The target is a DUF2384 domain-containing protein from Roseomonas, and the sequence used here may be just one of its domains. Its binding site is largely helical, combining a leucine-rich stretch near the N-terminus with polar and charged surfaces from later in the chain.

Target sequence: MTRAVPDARSLDDLGPLADRLLAELPALFLRQHPTVLIGSLDGGACWRDEGDIDAVEHEGVEYVPAFQLRDGRPHPTIRAVLAAFPPELTAWDRAYWFVSSEPGLGGRRPCEALDDVEALVASARQAGAEIIAKRHQTKRNLDLHAQAGRLNRASLQ

Starting minibinder, 70 residues: MSEKKREVIEMLRKILDLVKRNDMEEAREELYETAESHPNPAVRKLAAILVNMGKEFIEFILEEVLKAFQ

Structure prediction before any mutation:
């Protein structure tokens, strides 16, 4: 349920609001996209550990997004795509990517284009690199703002 | 509505429009610049959260934020 967000009356409310919305994303994903429990799959934990499927965790429970399965077994494209992502990405990062429209795929969602393995691998590699690059730059900028704040306090002493 | 709040709302609507048009390269560039240099720390935090998300999740969060600011 996404309607728990309170009315925001000042810009100071944006931080807490964003935190609440971010915390709701796993529940939103699980509501909108079919999953199965990893324990319901014969050998599911082995498939996850070997990189044949991806599982996401929410509140201590592991879910396997169902688009990865054909006749109860991993679609072979999934292994190739998972291997293309940088290792820094989380399972949630990858799950969100699979269900989001991608410009490099003509607006298709990756989970809807599993038959086009070469396009997906290229898109995953590029998107993963962009995510990592933006995270590093954003972290550096936040560190610079924090350092500037410390210097300002020191000059006032 | 203050001038600074109006400017933030206009910026977020611009980004949402870019996202809806599937102009994700420009949308992410706007989010990155905002996360890097916007004077308001809450605005920087919001942009930093969004910049790495898939299109539909950015759209969801921006729509909810803008709704909350009505």
């Amino acid at each position: 349920m996404t309607r728990a967000v309170p009315d925001a009356r000042s810009l100071d409310d944006l931080g807490p609001l964003a935190d609440r919305l971010l915390a709701e994303l796993p529940a939103l994903f699980l509501r909108q996209h079919p999953t199965v429990l990893i324990g319901s799959l014969d050998g599911g934990a082995c498939w996850r550990d070997e990189g044949d499927i991806d599982a996401v965790e929410h509140e201590g429970v592991e879910y396997v997004p169902a688009f990865q399965l054909r006749d109860g077994r991993p679609h072979p494209t999934i292994r190739a795509v998972l291997a293309a992502f940088p290792p820094e990405l989380t399972a949630w990062d990858r799950a969100y990517w699979f269900v989001s429209s991608e410009p490099g795929l003509g607006g298709r969602r990756p989970c809807e284009a599993l038959d086009d393995v070469e396009a997906l691998v290229a898109s995953a590699r590029q998107a993963g690199a962009e995510i990592i690059a933006k995270r590093h730059q954003t972290k550096r900028n936040l560190d610079l703002h924090a350092q500037a704040g410390r210097l300002n306090r020191a000059s006032l002493q | 509505m203050s001038e600074k709040k109006r400017e933030v709302i206009e910026m977020l609507r611009k980004i949402l429009d870019l996202v809806k048009r599937n102009d994700m390269e420009e949308a992410r560039e706007e989010l990155y610049e905002t996360a890097e240099s916007h004077p308001n720390p809450a605005v920087r935090k919001l942009a930093a959260i969004l910049v790495n998300m898939g299109k539909e999740f950015i759209e969801f969060i921006l729509e909810e934020v803008l709704k909350a600011f009505q």

All structures are computed, and each reported effect comes from a model's assessment of the interface, with nothing measured. Each candidate carries several binder substitutions and is compared with the parent, the best design up to that point.

## Candidate 1

Changing tyrosine 32 to glutamine, asparagine 52 to glycine, lysine 55 to alanine and phenylalanine 60 to glutamine is expected to reduce affinity. In the parent, Phe60 of helix 4 lies against target Leu21, Leu25 and Leu28. Glutamine keeps only Leu28, adding a hydrogen bond to target Gln32. Binder position 32 also loses target Gln137, so the smaller, polar side chains probably cover too little surface.

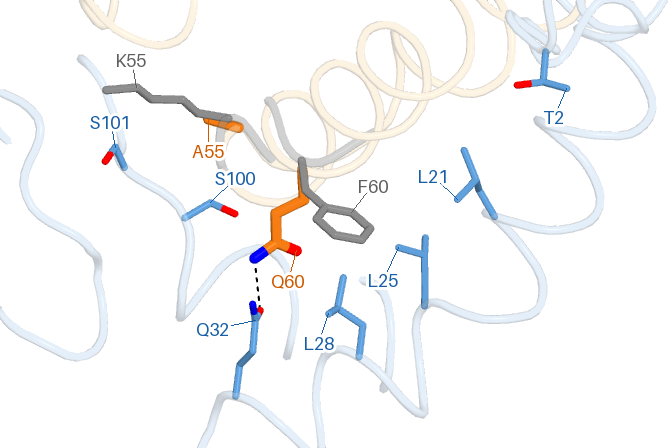
Phenylalanine 60 to glutamine and lysine 55 to alanine near target Leu21, Leu25, Leu28 and Ser100, with old side chains gray, new ones orange and target residues blue. Each close-up shows one of several predicted models, with close polar atoms joined by dashes; the text goes by what most predictions agree on, which may be fewer bonds.

## Candidate 2

With lysine 45 to alanine, leucine 46 to tryptophan, alanine 48 to tyrosine and valine 51 to glutamate, the design is predicted to bind far worse. No reliable binding arrangement emerges. Alanine cannot reproduce Lys45's salt bridge to target Asp19, and the large rings may crowd the face of helix 3.

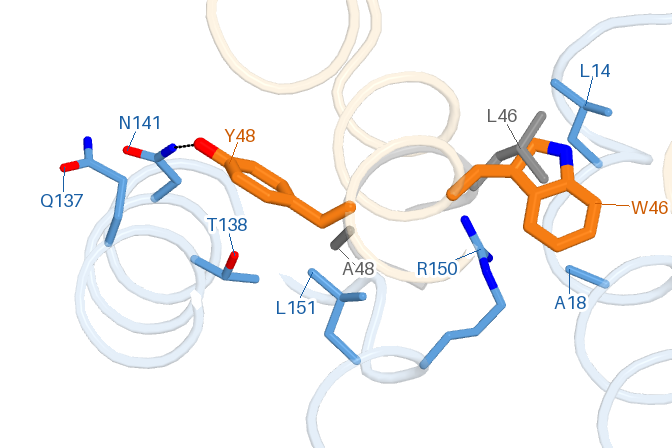
Leucine 46 to tryptophan and alanine 48 to tyrosine, with target Leu14, Ala18 and Thr138.

## Candidate 3

Asparagine 52 to glycine and glycine 54 to proline, both in the loop before helix 4, are expected to reduce affinity. Gly52 trades contact with target Ile131 for a backbone hydrogen bond to Ser100, and Pro54 meets target Val99 and Ser100. However, binder Phe57 loses target Val99 and binder Phe60 loses Leu25, suggesting that the reshaped loop unsettles helix 4 here.

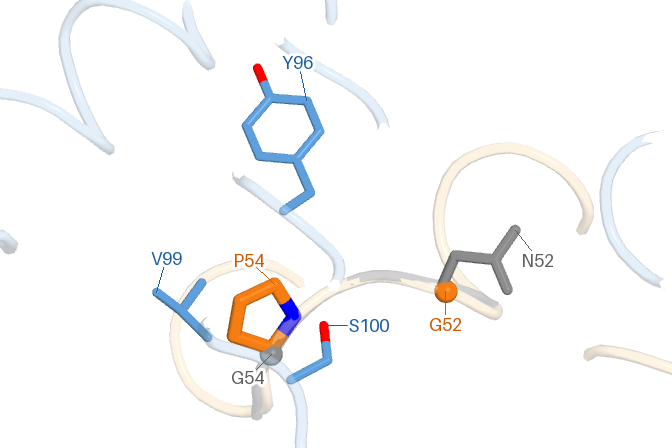
Asparagine 52 to glycine and glycine 54 to proline near target Tyr96, Val99 and Ser100, with the old binder laid onto the new pose.

## Candidate 4

Far worse binding is predicted for lysine 45 to phenylalanine, leucine 46 to isoleucine, glutamate 56 to asparagine and glutamate 64 to leucine. The model cannot place this binder with confidence. The charge facing target Asp19 is gone again, and Glu56's hydrogen bonds to target Ser101 are at risk, but no single cause can be separated.

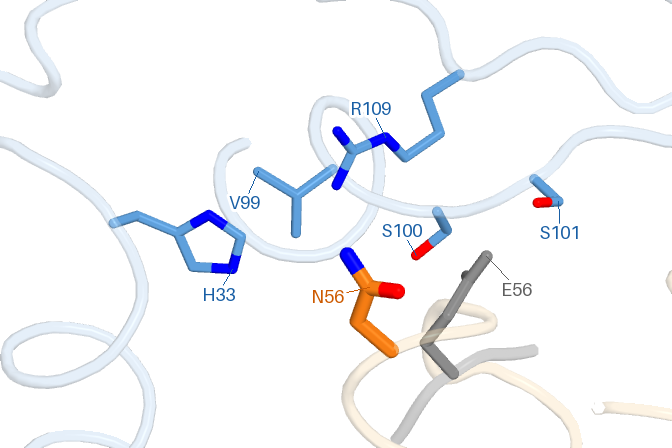
Glutamate 56 to asparagine, with target Val99, Ser100 and Ser101.

## Candidate 5

Methionine 24 to alanine, arginine 28 to leucine, methionine 53 to leucine and alanine 68 to glutamine leave predicted affinity about the same. Ala24 gives up target Pro103, Leu28 has no steady partner, and Leu53 keeps target Leu25. Gln68 reaches target Val5, Ala8 and Leu17, perhaps offsetting the losses. The parent is kept.

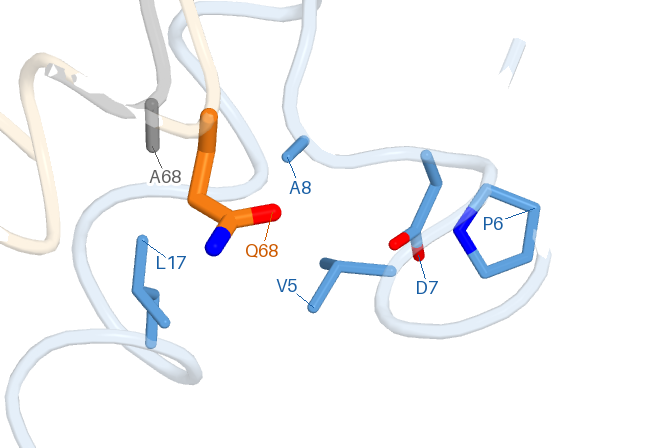
Alanine 68 to glutamine, with target Val5, Ala8 and Leu17.

## Candidate 6

Leucine 46 to glutamine, isoleucine 61 to serine and glutamate 64 to aspartate are expected to reduce affinity sharply. The complex has no dependable geometry. In the parent, Ile61 touches target Leu21 and Leu25, Glu64 touches Leu21, and Leu46 sits near target Leu14. Shorter or more polar replacements probably suit this greasy surface poorly.

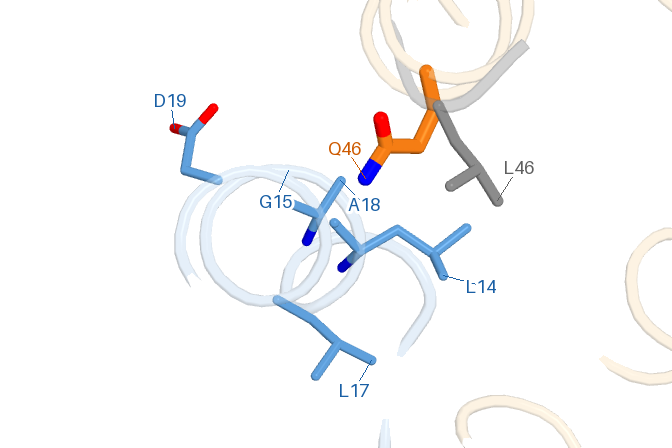
Leucine 46 to glutamine near target Leu14 and Ala18, with the variant laid onto the parent's pose.

## Candidate 7

The design with tyrosine 32 to histidine and phenylalanine 69 to tryptophan is predicted to bind worse. Trp69 keeps target Ala8, Leu11 and Leu14 and adds a hydrogen bond to the Ala8 backbone. His32 retains target Lys134 but loses Gln137, as in candidate 1, making it the likelier culprit.

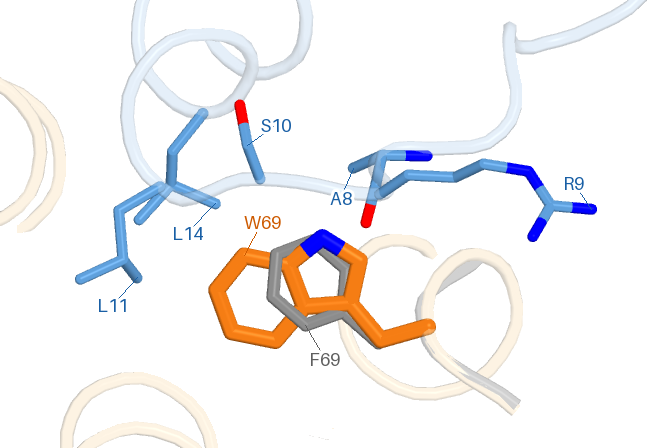
Phenylalanine 69 to tryptophan, with target Ala8, Leu11 and Leu14.

## Candidate 8

Glutamate 29 to arginine and phenylalanine 69 to threonine make little difference to predicted affinity. Position 29 has no persistent target contact either way. Thr69 only grazes target Ala8 and Leu14, while binder Glu36 gains a hydrogen bond to target Asn141. The terminal ring appears dispensable in this parent, which stays in place.

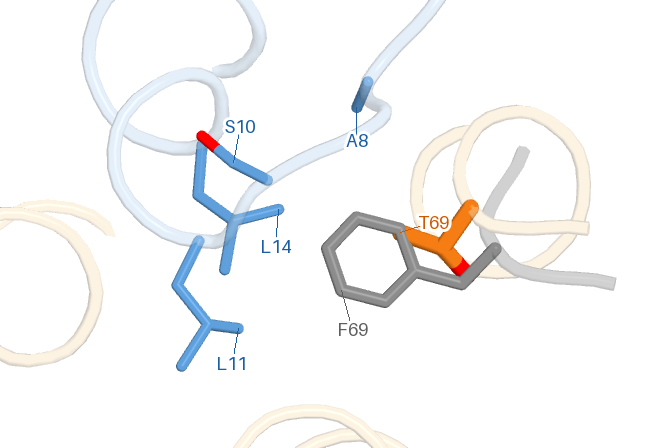
Phenylalanine 69 to threonine, with target Ala8, Leu11 and Leu14.

## Candidate 9

Together, asparagine 52 to glycine, glycine 54 to proline, glutamate 56 to leucine and valine 65 to threonine are expected to enhance affinity. The binder shifts on the target. Leu56 exchanges hydrogen bonds to target Ser101 for packing against Tyr96, Val99 and Ser100. Gly52 bonds through its backbone to target Arg135, Pro54 meets target Asp93 and Ile131, and Thr65 keeps target Leu17. Binder Asn22 now bonds to Ser101, and binder Arg28 reaches target Lys134.

The loop pair alone fared worse in candidate 3, so the gain depends on adding Leu56, Thr65 or both. Leucine's nonpolar fit makes it the more plausible contributor. This candidate becomes the parent.

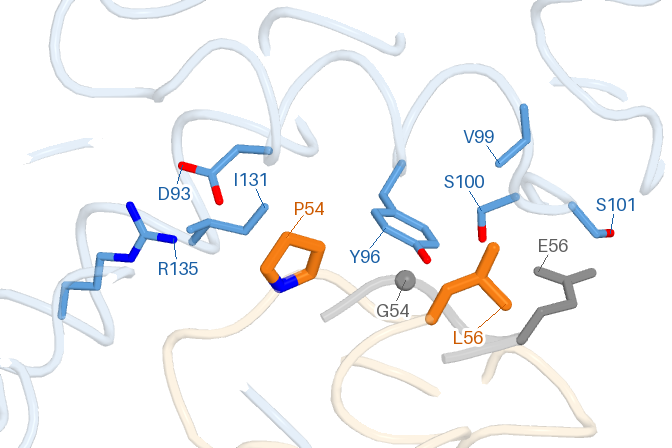
Glutamate 56 to leucine and glycine 54 to proline, with target Asp93, Tyr96, Val99 and Ile131.

## Candidate 10

Asparagine 22 to leucine, valine 43 to leucine, isoleucine 49 to arginine and phenylalanine 60 to alanine give far worse predicted binding. Arg49 forms a salt bridge with target Asp19, and Leu43 reaches target Leu14. These gains are apparently outweighed: Ala60 all but abandons the target's leucines, and binder Leu22 cannot make asparagine's hydrogen bond to target Ser101.

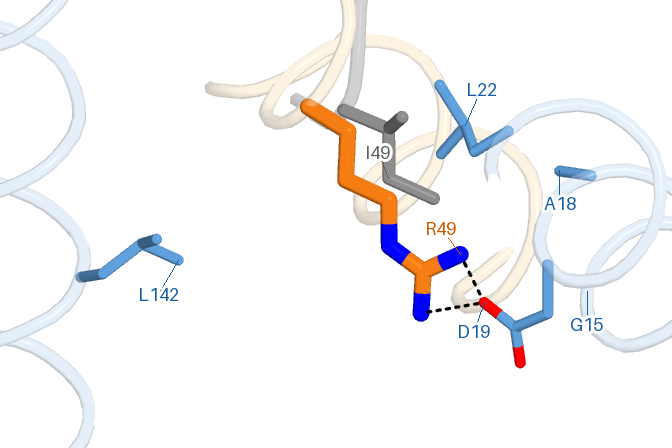
Isoleucine 49 to arginine, with target Asp19, Leu22 and Leu142.

## Candidate 11

The design with threonine 34 to isoleucine and alanine 42 to glutamine is predicted to bind better. Where alanine hardly reached the target, Gln42 in helix 3 rests against target Asp12 and hydrogen-bonds to the Gly15 backbone. Ile34 has no steady target contact, though it could help by stabilizing helix 2. Both substitutions are carried forward.

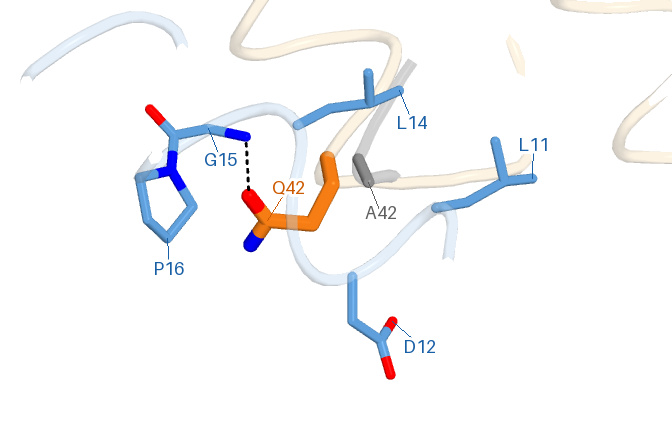
Alanine 42 to glutamine, with target Asp12 and Gly15.

## Candidate 12

A large drop in affinity is expected from alanine 35 to serine, glutamate 36 to glutamine, valine 51 to leucine and alanine 68 to tryptophan. Trp68 spreads over target Ala8, Arg9, Asp13 and Leu17, and Gln36 bonds to target Asn141. Yet Leu51 loses valine's snug fit against target Lys134 and Thr138, and the parent's salt bridge from binder Glu29 to Lys134 breaks. New contacts at the edge seem not to compensate.

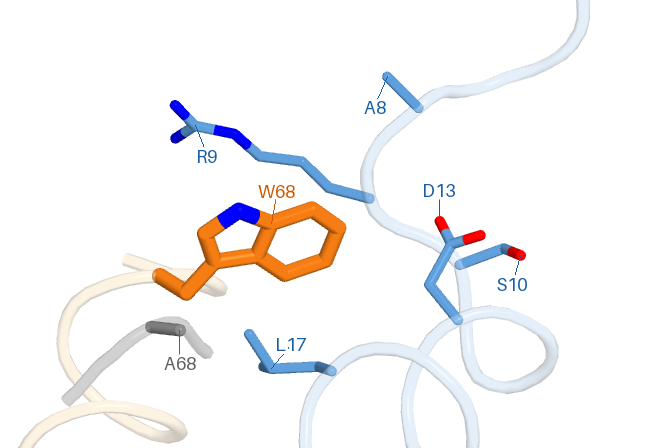
Alanine 68 to tryptophan, with target Ala8, Arg9, Asp13 and Leu17.

## Candidate 13

Methionine 53 to valine, lysine 55 to tyrosine and isoleucine 61 to leucine are predicted to make binding far worse. Tyr55 lacks the parent's hydrogen bond to the target Ser101 backbone, and Leu61 swaps target Ala18 and Leu22 for Leu25. Val53 makes only faint contact. Binder Pro54 also leaves target Asp93, suggesting a poorly seated loop.

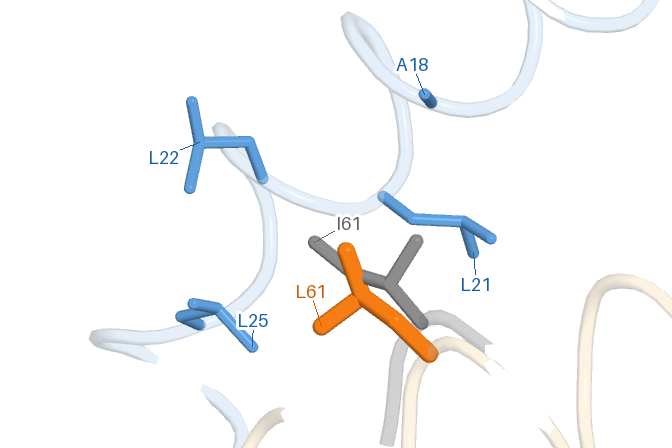
Isoleucine 61 to leucine, with target Ala18, Leu21, Leu22 and Leu25.

## Candidate 14

Tyrosine 32 to glutamate, isoleucine 49 to alanine and phenylalanine 60 to glutamine are expected to reduce affinity greatly. Binder Glu32 forms a salt bridge with target Lys134, but Glu29 loses its own. Gln60 gives up target Leu21 and Leu28, binder Leu56 slips off target Val99 and Ser100, and Ala49 contributes little. Lost nonpolar packing is again a likely cause.

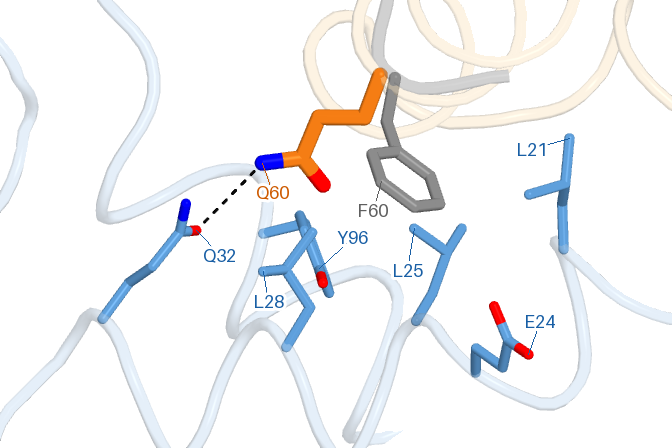
Phenylalanine 60 to glutamine, with target Leu21, Leu25, Leu28 and Gln32.

## Candidate 15

With arginine 28 to leucine and glutamate 36 to alanine, the design is predicted to bind far worse. Ala36 makes a backbone hydrogen bond to target His145, but position 28 loses target Lys134, as does neighboring Glu29. Leucine 28 was tolerated in candidate 5, when arginine scarcely reached Lys134, so the arginine may matter only in the shifted pose.

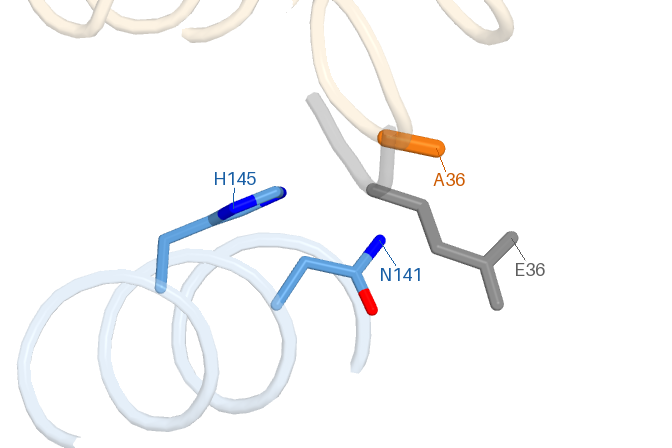
Glutamate 36 to alanine, with target Asn141 and His145.

## Candidate 16

Valine 51 to isoleucine, proline 54 to phenylalanine and phenylalanine 57 to histidine bring a steep fall in expected affinity. Ile51 loosens from target Lys134 and Thr138, Phe54 trades target Asp93 for Tyr96, and His57 loses target Leu22. Removing proline may free the loop, while histidine puts a polar ring beside target Leu25.

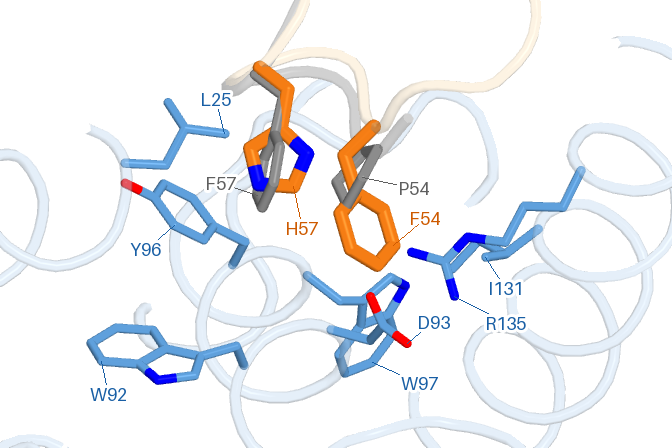
Phenylalanine 57 to histidine and proline 54 to phenylalanine, with target Leu25, Asp93, Tyr96 and Ile131.

## Candidate 17

Far worse binding is predicted with glutamine 42 to alanine, glycine 52 to asparagine and phenylalanine 69 to leucine. The first two restore starting residues, removing hydrogen bonds to target Gly15 and Arg135. Asn52 bonds to target Lys134 and Thr138 instead, perhaps displacing binder Arg28 and Glu29, which both lose Lys134. Leu69 retains only target Leu14.

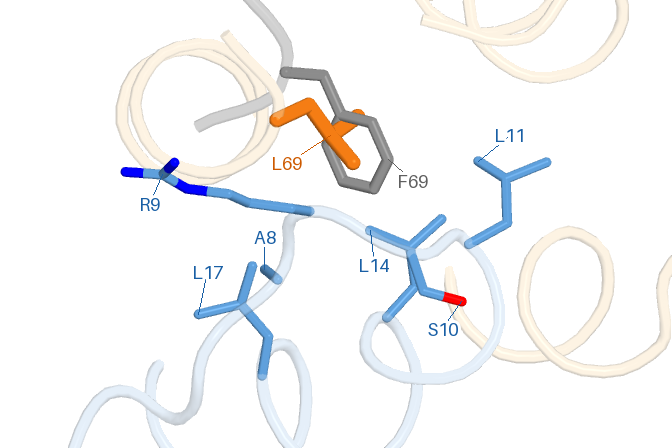
Phenylalanine 69 to leucine, with target Arg9, Ser10, Leu11 and Leu14.

## Candidate 18

Arginine 28 to tyrosine, asparagine 40 to methionine and lysine 45 to asparagine are expected to reduce affinity substantially. Met40 gains packing against target Leu11, but Tyr28 loses target Lys134, and neutral Asn45 forfeits the salt bridge to target Asp19. Both basic residues plausibly help hold the binder in position.

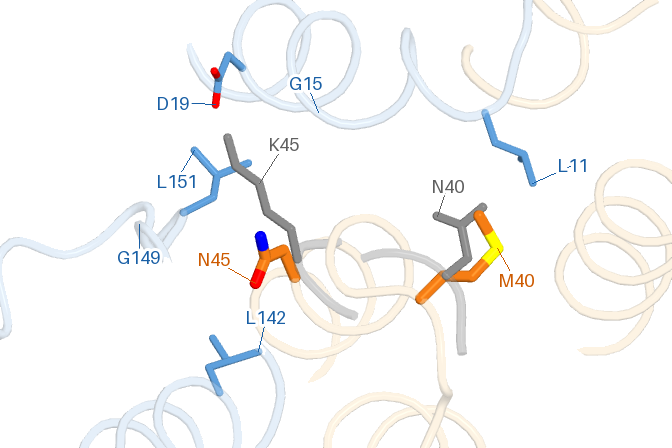
Lysine 45 to asparagine and asparagine 40 to methionine, with target Leu11, Asp19 and Leu142.

## Candidate 19

Lysine 5 to leucine, leucine 46 to methionine and phenylalanine 57 to methionine are expected to enhance affinity. Leu5, in helix 1, exchanges polar links to target Asp7 and Arg9 for packing against Ser10 and Leu11. Met46 adds target Ala18 to Leu14, while Met57 keeps target Leu25 and Tyr96 and swaps Leu22 for Trp92. Flexible nonpolar chains may fit these surfaces better, though no substitution is isolated. All are kept.

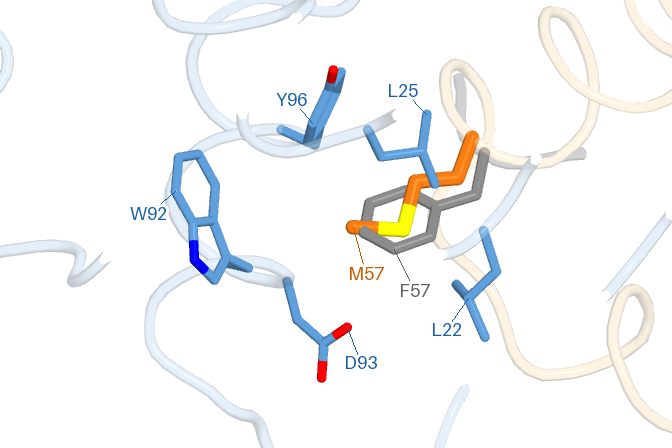
Phenylalanine 57 to methionine, with target Leu25, Trp92 and Tyr96.

## The final design and what the target favors

Candidate 19, which inherits the substitutions of candidates 9 and 11, is the best overall and is predicted to bind far better than the starting design.

Final sequence: MSEKLREVIEMLRKILDLVKRNDMEEAREELYEIAESHPNPQVRKMAAILVGMPKLMIEFILEETLKAFQ

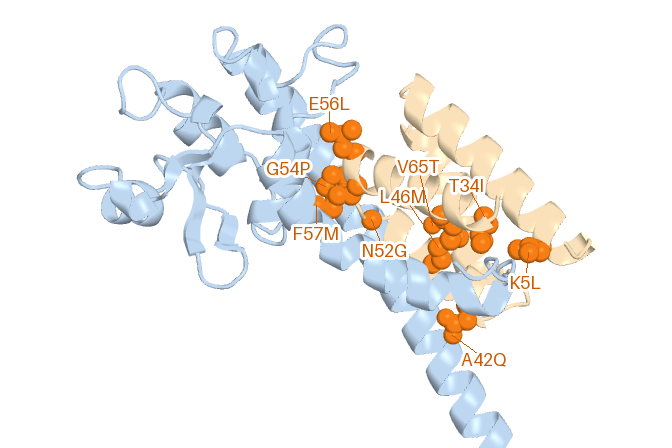
The final complex, with the target pale blue, the binder pale orange and side chains that differ from the start as orange spheres.

The predictions favor a nonpolar face on helix 4: Phe60 and Ile61 against the target leucines around Leu21, with Leu56 and Met57 against target Tyr96 and its neighbors. Binder Leu5 and Met46 extend this coverage to target Leu11 and Leu14. The Gly52 and Pro54 loop is favored only in combination with the helix 4 substitutions.

Around that core, the models favor a positive charge at 45 facing target Asp19, Arg28 and Glu29 beside target Lys134, tyrosine at 32 near target Gln137, and a compact valine at 51 against target Thr138. Binder Asn22 and Lys55 supply hydrogen bonds to target Ser101, and Gln42 fills the space beside target Asp12.

They argue against small or polar residues at 60 and 61, removing the charge at 45, replacing Tyr32 and enlarging Val51. Tryptophan near the binder's C-terminus adds contacts without improving either candidate that carries it. Because the substitutions come in groups, these preferences are inferences, firmest where the same pattern recurs.